Q: What is the target, and where is its site?

A: It is a histone-like protein from Ackermannviridae, possibly just one domain of it. The site lies along a helical stretch and a neighbouring strand with its flanking loops.

Q: Here is the target sequence: MKSMVKRDVNIAITPHIELITQMILDAVEVVEFRRGKSKTDFLRRDDAIYHRFLRQTGHSTALKHILSKQFLEETGLEVIAMFAKEQTIKLTLNREEVGMNNAFTTFQFEKGDVLIGRNPKVLIVSDSLHDPAYQSKVWSIIQNNPGLQTSLTLVVFLG

And here is the starting design, a 64-residue minibinder with two helices: QRSRRTRRRLERQLRRLLASYRRQARRFRRGPGSDDARYYWLRFFKSYFDKFSAIFEELQRLAS

Backbone model:
């Protein structure tokens, strides 16, 4: 069991999960409307979301929820995640708890076929909110991958 | 004890902000919706993202 202080802060997780879930759903709807209205097929940097997760008390729990099979079943939104390092994935996520294998390193996005069997609508980029160079690299990866351009509606840069 | 009081205050603020967000989102959805109103949704989200992020940062400091 975690300490009493950490347990008390973890009670705030439910509002955070509810918030981020609703905000992702609304953002997808707005971006789809804007792209349909503008008759554009490409993903725009201006449509990305930049959000600060609660790192020490609940960010892994909220992130695990968004990446979970339950989230996909409840929302219909298939999510894929990008992390800078594989060790961070292992420390942040337990794939058995999440019930899906949808988190990959930046290197795997560049070199691998992360989209096999997938049609993600949402990309979550971990630890990227305050790193403009990394954000630019992510956009370059997307531009060089027609599958991502076709499948993605929303990119979320997390801090 | 002070840490618990501060945490409860921040949680109340978060719940109020979430309720406000949900109310505004319902208004955008229920209205006939002008094209301008729909284009404003991302600015709407940014304002709420900033406010939520500030509360989460305070909760993070409290947990440190």
């Amino acid at each position: 069991m975690k300490s009493m202080v950490k347990r008390d802060v973890n009670i705030a997780i439910t509002p955070h999960i509810e918030l981020i879930t609703q905000m992702i759903l609304d953002a997808v709807e707005v971006v789809e409307f804007r792209r349909g209205k503008s008759k554009t097929d490409f993903l725009r940097r201006d449509d990305a979301i930049y959000h600060r997760f609660l790192r020490q008390t609940g960010h892994s729990t909220a992130l695990k929820h968004i990446l979970s099979k339950q989230f996909l079943e409840e929302t219909g939104l298939e999510v894929i995640a990008m992390f800078a390092k594989e060790q961070t994935i292992k420390l942040t996520l337990n794939r058995e708890e999440v019930g899906m294998n949808n988190a990959f390193t930046t290197f795997q996005f560049e070199k691998g076929d992360v989209l096999i069997g997938r049609n993600p609508k949402v990309l979550i980029v971990s630890d990227s909110l305050h790193d403009p160079a990394y954000q630019s690299k992510v956009w370059s990866i997307i531009q060089n991958n027609p599958g991502l351009q076709t499948s993605l509606t929303l990119v979320v840069f997390l801090g | 004890q002070r840490s618990r009081r501060t945490r409860r205050r921040l949680e109340r603020q978060l719940r109020r902000l979430l309720a406000s967000y949900r109310r505004q989102a319902r208004r955008f959805r229920r209205g006939p919706g002008s094209d301008d109103a729909r284009y404003y949704w991302l600015r709407f989200f940014k304002s709420y993202f900033d406010k939520f992020s500030a509360i989460f940062e305070e909760l993070q400091r409290l947990a440190s």

How should I read the outcomes?

A: All structures and changes in binding here are computed predictions, not measurements. Each mutant is compared with the working design, the best one so far. At first that is the starting design, which cannot be placed reliably on the target.

Q: What does L14M do, in the binder's first helix?

A: It is predicted to leave binding about the same. Methionine is a more flexible hydrophobic side chain than leucine, but neither version has a dependable placement, so there are no contacts to compare. The binder keeps L14.

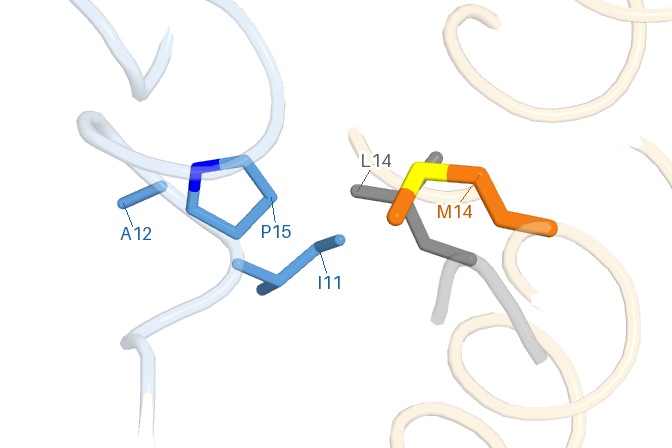
L14M is shown with target I11, A12 and P15, with the old side chain in gray, the new one in orange and target residues in blue. Throughout, dashed lines are the polar contacts of just the one model drawn; the text follows the consensus of the predictions, so the two can differ.

Q: What about R22W+R29W, in the same helix?

A: The pair is predicted to weaken binding and is dropped. Two positive charges give way to bulky aromatic rings, but the binder's position is uncertain before and after, so no contact explains the loss.

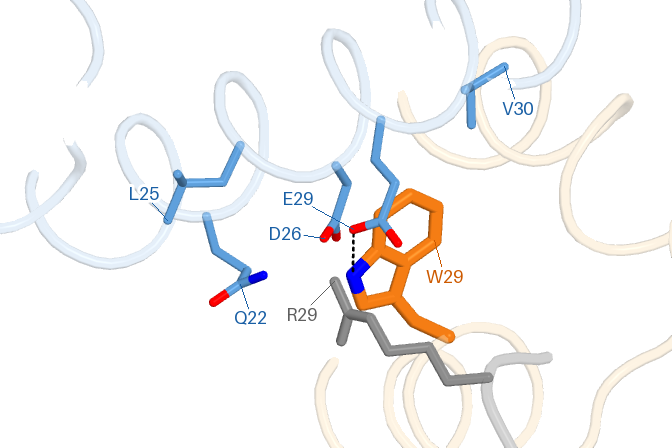
R29W is shown with target Q22, L25, D26, E29 and V30.

Q: And Y39F+A63F, in the second helix?

A: Predicted binding is essentially unchanged. One substitution removes a hydroxyl and the other adds a ring near the binder's end, yet its position remains unresolved. Neither is kept.

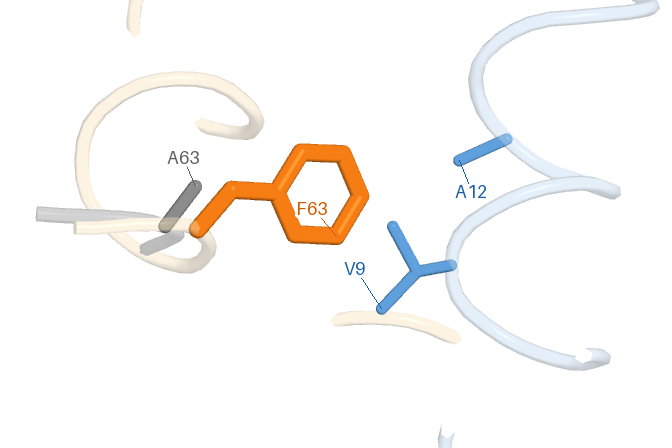
A63F is shown with target V9 and A12, with the old binder overlaid on the new pose.

Q: How does R29H fare?

A: It makes little difference to predicted binding. Histidine is shorter than arginine and mostly uncharged, and neither gives a trustworthy pose. The starting sequence remains the working design.

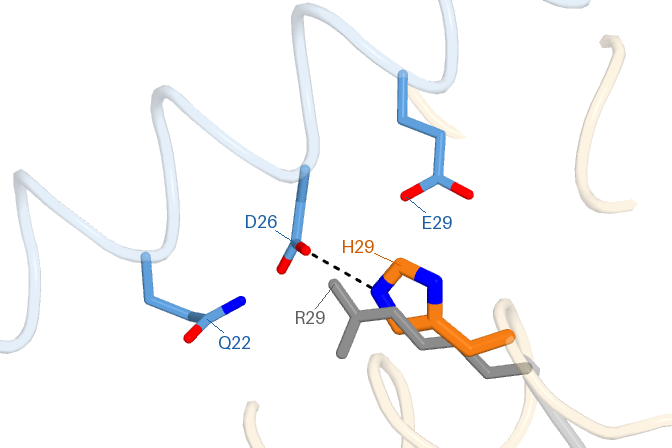
R29H is shown with target Q22, D26 and E29.

Q: What happens with F45I, in the second helix?

A: This mutant is predicted to strengthen binding. The binder now takes a defined position, with its I45 resting against M23, D26 and A27 on the target helix. A compact, branched hydrophobic group plausibly fits that surface better than a broad phenyl ring does. The mutant becomes the working design.

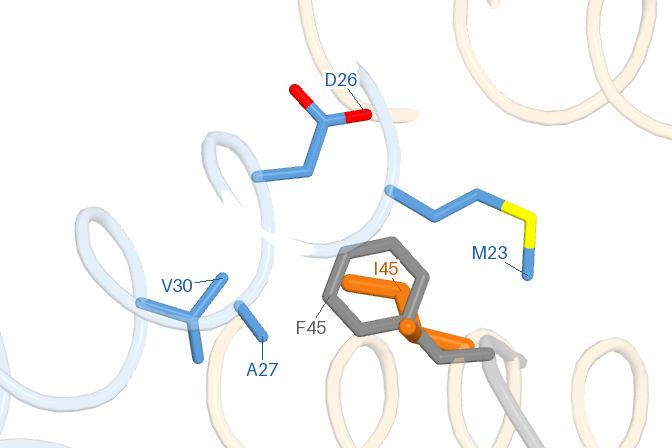
F45I is shown with target M23, D26, A27 and V30.

Q: What does R38M+L42W do, along the same helix?

A: Together they are predicted to boost binding. Binder R38 lies against target F33, and methionine keeps that contact while adding target V30. Binder L42 meets target A27, V31 and D47, and tryptophan extends this to V30, I49 and L154.

Binder Y39 loses its contact with target R34, and binder K46 its hydrogen bond to the backbone of target A48. Fuller coverage of a hydrophobic patch probably outweighs these losses, though neither substitution can be credited alone. Both are carried forward.

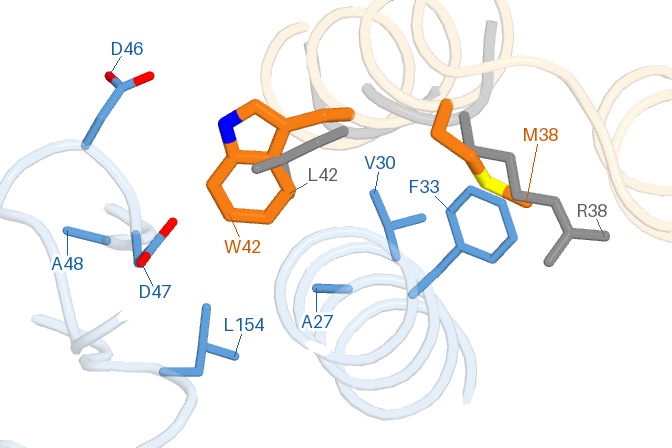
R38M+L42W is shown with target A27, V30, F33, D47 and L154.

Q: And W42K+K46N?

A: That is predicted to diminish binding sharply. Lysine at binder position 42 forms a salt bridge with target D46 and touches target A48, but gives up the hydrophobic patch that tryptophan covers. Binder K46 has a salt bridge to target D46 and a hydrogen bond to its backbone, whereas asparagine finds no lasting partner.

The binder also shifts: its R29 gains target D26 and E29, while its M38 leaves target F33 and its I45 leaves target D26 and A27. The new charge pairs seem a poor substitute for the lost packing, though both substitutions may contribute. Neither is kept.

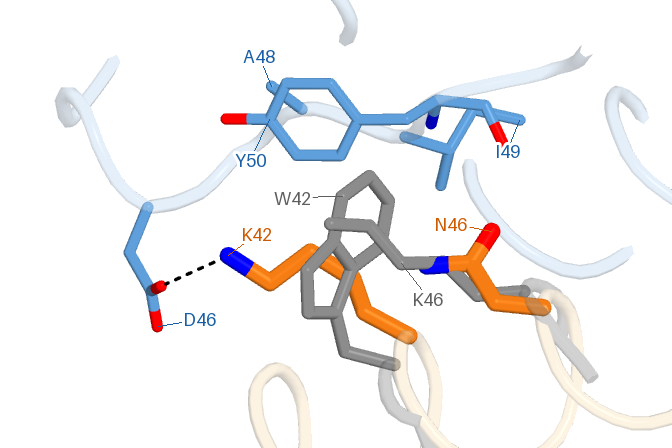
W42K+K46N is shown with target D46, A48, I49 and Y50, with the old binder overlaid on the new pose.

Q: What about F49K, midway along the second helix?

A: It is predicted to weaken binding greatly. Binder F49 nestles among target I20, M23, I49 and H51. Lysine retains M23 of that group, and it touches target Y50 and hydrogen bonds to its backbone. Nearby, binder F52 loses target M23 and binder S53 loses target H51 and R52, although binder F56 gains target L19. A slender, charged side chain probably cannot fill this largely nonpolar space between helix and strand. The binder keeps F49.

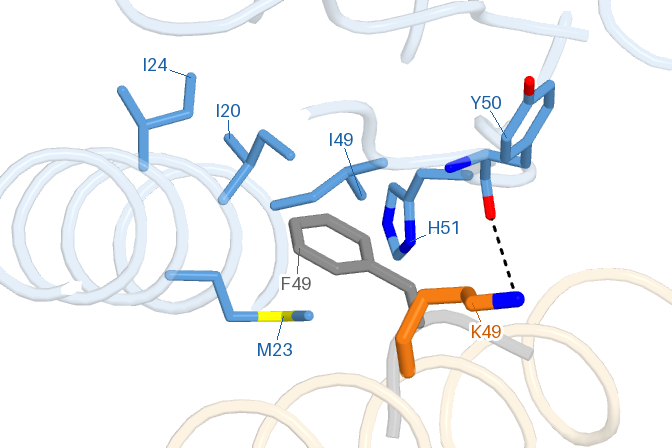
F49K is shown with target I20, M23, I49, Y50 and H51.

Q: How does I45N turn out?

A: Asparagine here is predicted to diminish binding severely. Binder I45 sits against target D26 and A27, and after the substitution the binder can no longer be placed with confidence. The two side chains are fairly close in size, which suggests that nonpolar character matters, though asparagine also favors helices less. Isoleucine stays.

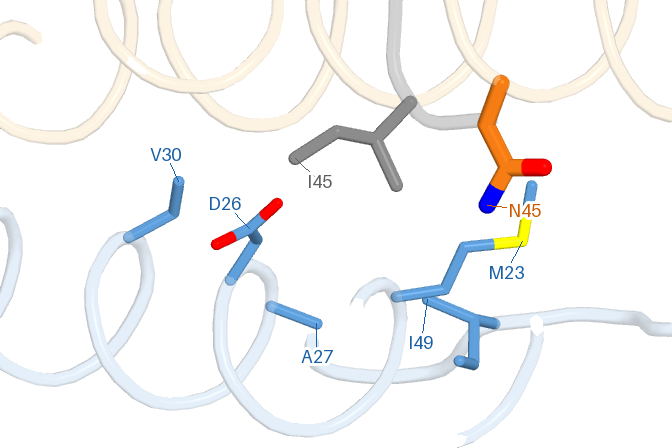
I45N is shown with target M23, D26, A27, V30 and I49.

Q: What does Q60D do, near the binder's end?

A: It is predicted to strengthen binding. Binder Q60 touches and hydrogen bonds to target Q56. Aspartate instead lies against target R52, L54 and R55, forming a salt bridge with R52 and a hydrogen bond to the backbone of R55. Binder S53 loses its packing against target R52, but a short acidic group appears to suit this positively charged stretch. D60 joins the working design.

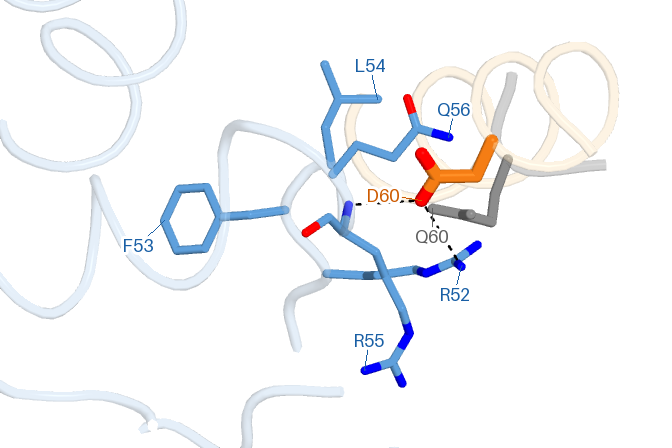
Q60D is shown with target R52, L54, R55 and Q56.

Q: And D50T+F52H, both in the second helix?

A: This mutant is predicted to weaken binding substantially. Binder D50 only grazes target Y50, while binder F52 rests on target L19 and M23, and neither replacement holds a contact. The first helix gains contacts with target P15, E18 and Q22, but binder W42 loses target L154 and binder F49 loses target I20 and I49. A more polar ring facing nonpolar residues is a plausible cause, though its effect is not isolated. The pair is set aside.

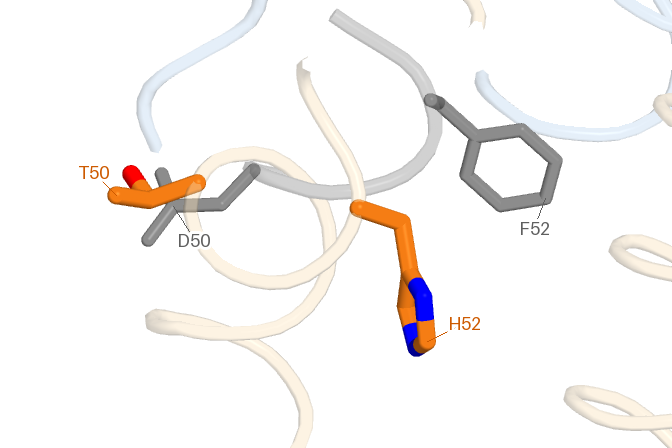
D50T+F52H is shown with the old binder overlaid on the new pose and no target residue near enough to draw.

Q: What about R29K+A37P, on either side of the binder's loop?

A: They are predicted to diminish binding by a wide margin, and the contacts do not show why. Lysine preserves the salt bridge from binder position 29 to target D26, and binder position 37 has no persistent contact either way. Proline might disturb the start of the second helix, but that is only an inference. The working design is unchanged.

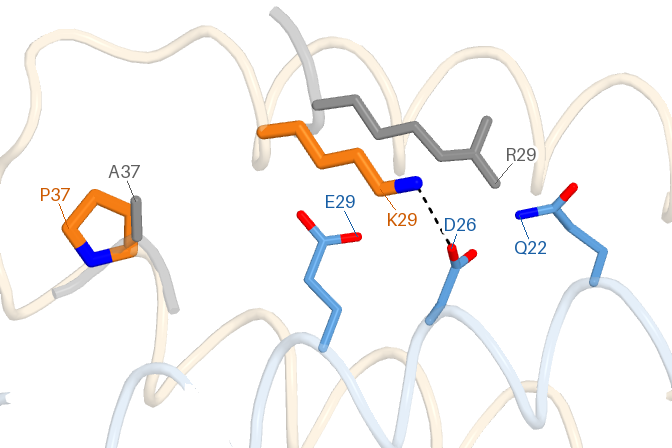
R29K+A37P is shown with target Q22, D26 and E29.

Q: What happens with Y48S?

A: Predicted binding holds about level. Tyrosine and serine at this second-helix position both just brush target M23, so the ring seems to add little to the interface. Binder W42 loses its contact with target D47 at no evident cost. The binder keeps Y48.

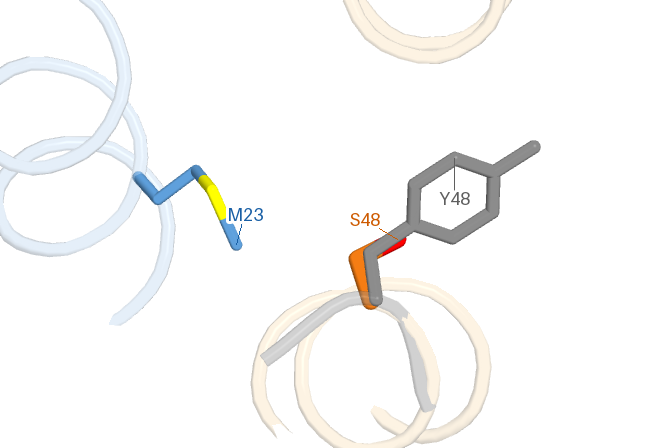
Y48S is shown with target M23.

Q: And L14M+E57D, one in each helix?

A: No appreciable change in binding is predicted. Neither residue at binder position 14 keeps a stable hold on the target. Binder E57 lies against target R52, and the shorter aspartate adds a salt bridge to it, while binder L18 gains target P15. An exposed salt bridge may bring little because water competes for both charges. Neither substitution is adopted.

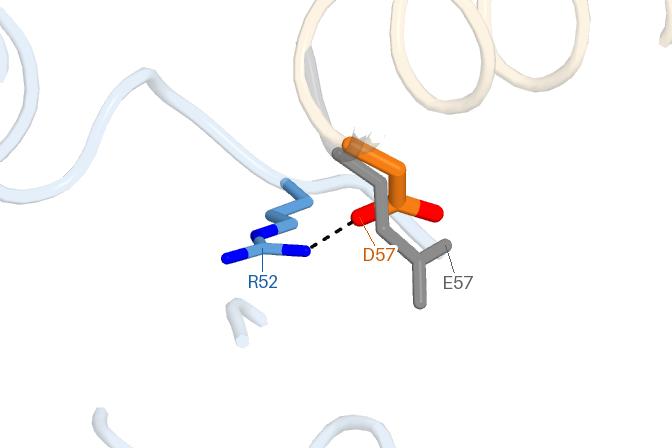
E57D is shown with target R52.

Q: How does S34W+E57Y fare?

A: The combination is predicted to weaken binding. Binder S34, in the loop, skims target F33, and tryptophan makes only glancing contact with target E29 and F33. Tyrosine at binder position 57 rests against target R52 as glutamate does, and binder R29 gains a salt bridge with target E29. The contacts offer no clear explanation, although removing a negative charge beside target R52 could matter. Both are dropped.

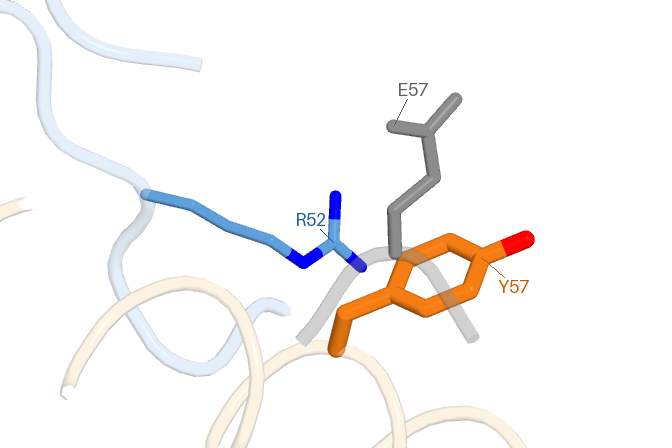
E57Y is shown with target R52.

Q: What does I45A do?

A: It is predicted to diminish binding steeply. Binder I45 reaches target D26 and A27, whereas alanine maintains no contact and the binder moves. Its Y21 trades target L19 and M23 for D26, and its W41 loses target D26, while its L14 and F56 gain target P15 and L19, respectively.

Taken with phenylalanine and asparagine, this suggests that the position needs a medium-sized hydrophobic side chain. The binder keeps I45.

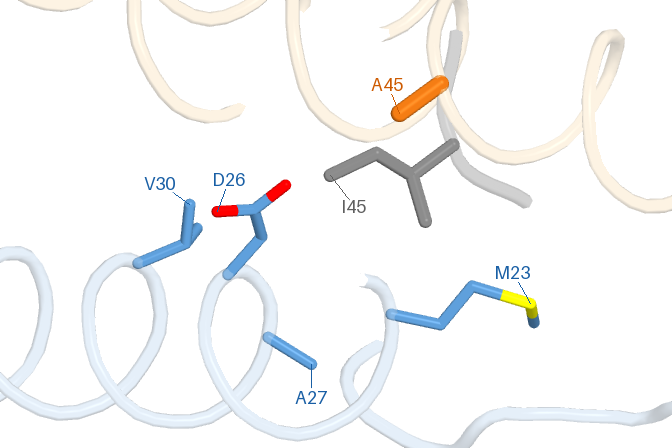
I45A is shown with target M23, D26, A27 and V30.

Q: What about Y21L+F56Y?

A: These are predicted to weaken binding markedly. Binder Y21, in the first helix, lies across target L19 and M23 and hydrogen bonds to target D26. Leucine touches target Q22 and M23 but has no hydroxyl for that bond. Binder F56, in the second helix, contacts target H16, H51, F53 and L54. Tyrosine keeps H16 and L54 from that set and hydrogen bonds to the side chain and backbone of H16.

Binder R29 gains a salt bridge with target E29, and binder D60 a hydrogen bond to the backbone of target Q56. However, binder M38, W42 and D60 lose packing against target V30, L154 and R52, respectively. Lost packing may outweigh the polar gains, but the blame cannot be divided between the substitutions. Neither is kept.

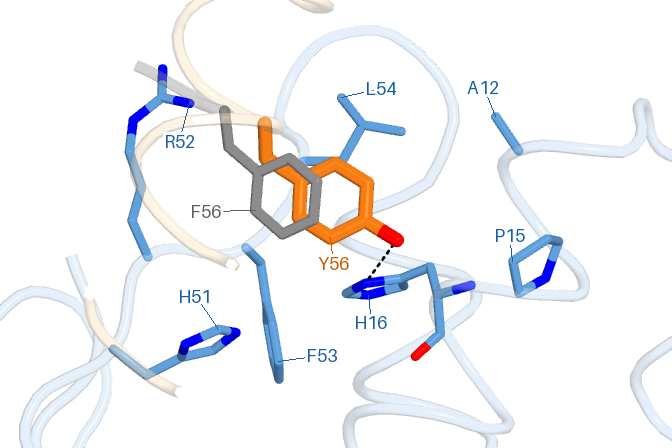
F56Y is shown with target H16, H51, F53 and L54.

Q: And W41F, in the second helix?

A: Phenylalanine is predicted to boost binding. Binder W41 touches target D26, E29 and V30, and the smaller ring keeps D26 and V30. Binder L18 gains target P15, while binder W42 loses a hydrogen bond to target D46. Less bulk may let the helices settle more comfortably, though the contacts alone do not establish that. F41 enters the working design.

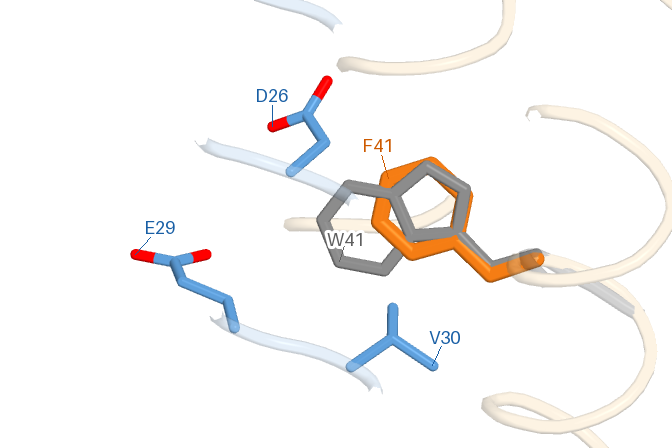
W41F is shown with target D26, E29 and V30.

Q: What happens with F52L+F56N?

A: This mutant is predicted to strengthen binding. Binder F52 meets target L19 and M23, whereas leucine meets target H16, L19 and H51. Binder F56 lies against target H16, H51, F53 and L54 and has a backbone hydrogen bond with target R52. Asparagine keeps the packing against target F53 and L54, and hydrogen bonds to target H16 and the backbone of target R52.

Binder L14, L17 and L18 gain target P15, L19 and E18, respectively, while binder K46 loses its salt bridge to target D46. Leucine may take over packing against the histidines as asparagine supplies polar bonds, but the credit belongs to the pair. Both are carried forward.

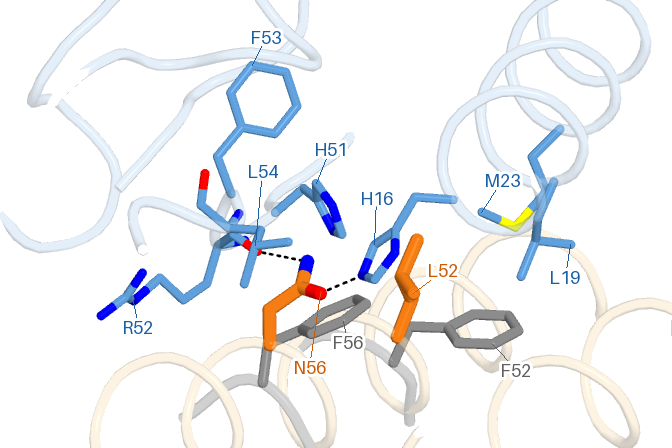
F52L+F56N is shown with target H16, L19, H51, R52, F53 and L54.

Q: Which design is best overall?

A: The one carrying R38M+W41F+L42W+F45I+F52L+F56N+Q60D. Together these are predicted to strengthen binding greatly over the start, and the interface is modelled with confidence.

Its sequence is: QRSRRTRRRLERQLRRLLASYRRQARRFRRGPGSDDAMYYFWRFIKSYFDKLSAINEELDRLAS

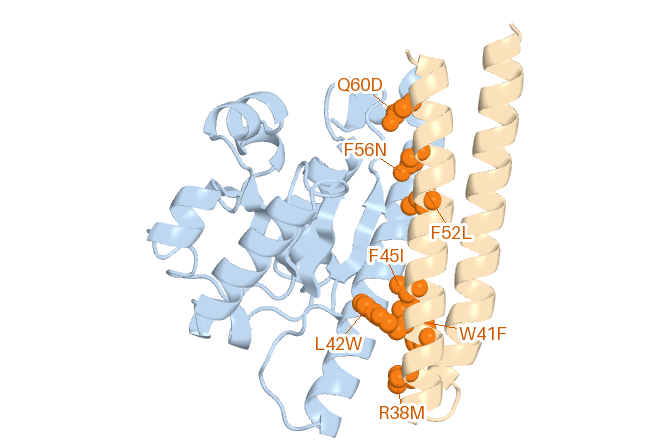
The whole final complex is shown with the target in pale blue, the binder in pale orange and the side chains that differ from the start as orange spheres.

Q: So what does this target want from a binder?

A: The predictions favor a hydrophobic face on the binder's second helix, sized to fit. That means a medium, branched side chain at binder position 45 against target D26 and A27, and an aromatic ring at binder position 49 among target I20, M23, I49 and H51. They also favor binder W42 with M38 over the patch around target V30, and phenylalanine over tryptophan at binder position 41.

Farther along, the favored chemistry becomes more polar: binder L52 paired with N56 around target H16, and aspartate at binder position 60 beside target R52 and R55. In the modelled complex, the first helix adds support through leucines near target P15 and L19, a hydrogen bond from binder Y21 to target D26, and salt bridges from binder R22 and R29 to target E18 and D26.

The predictions disfavor a bulky, tiny or polar residue at binder position 45 and lysine in the hydrophobic face. With less certainty, because each comes paired with another substitution, they also argue against A37P, F52H and Y21L. Above all, they favor preserving the central packing over trading it for a new hydrogen bond or salt bridge.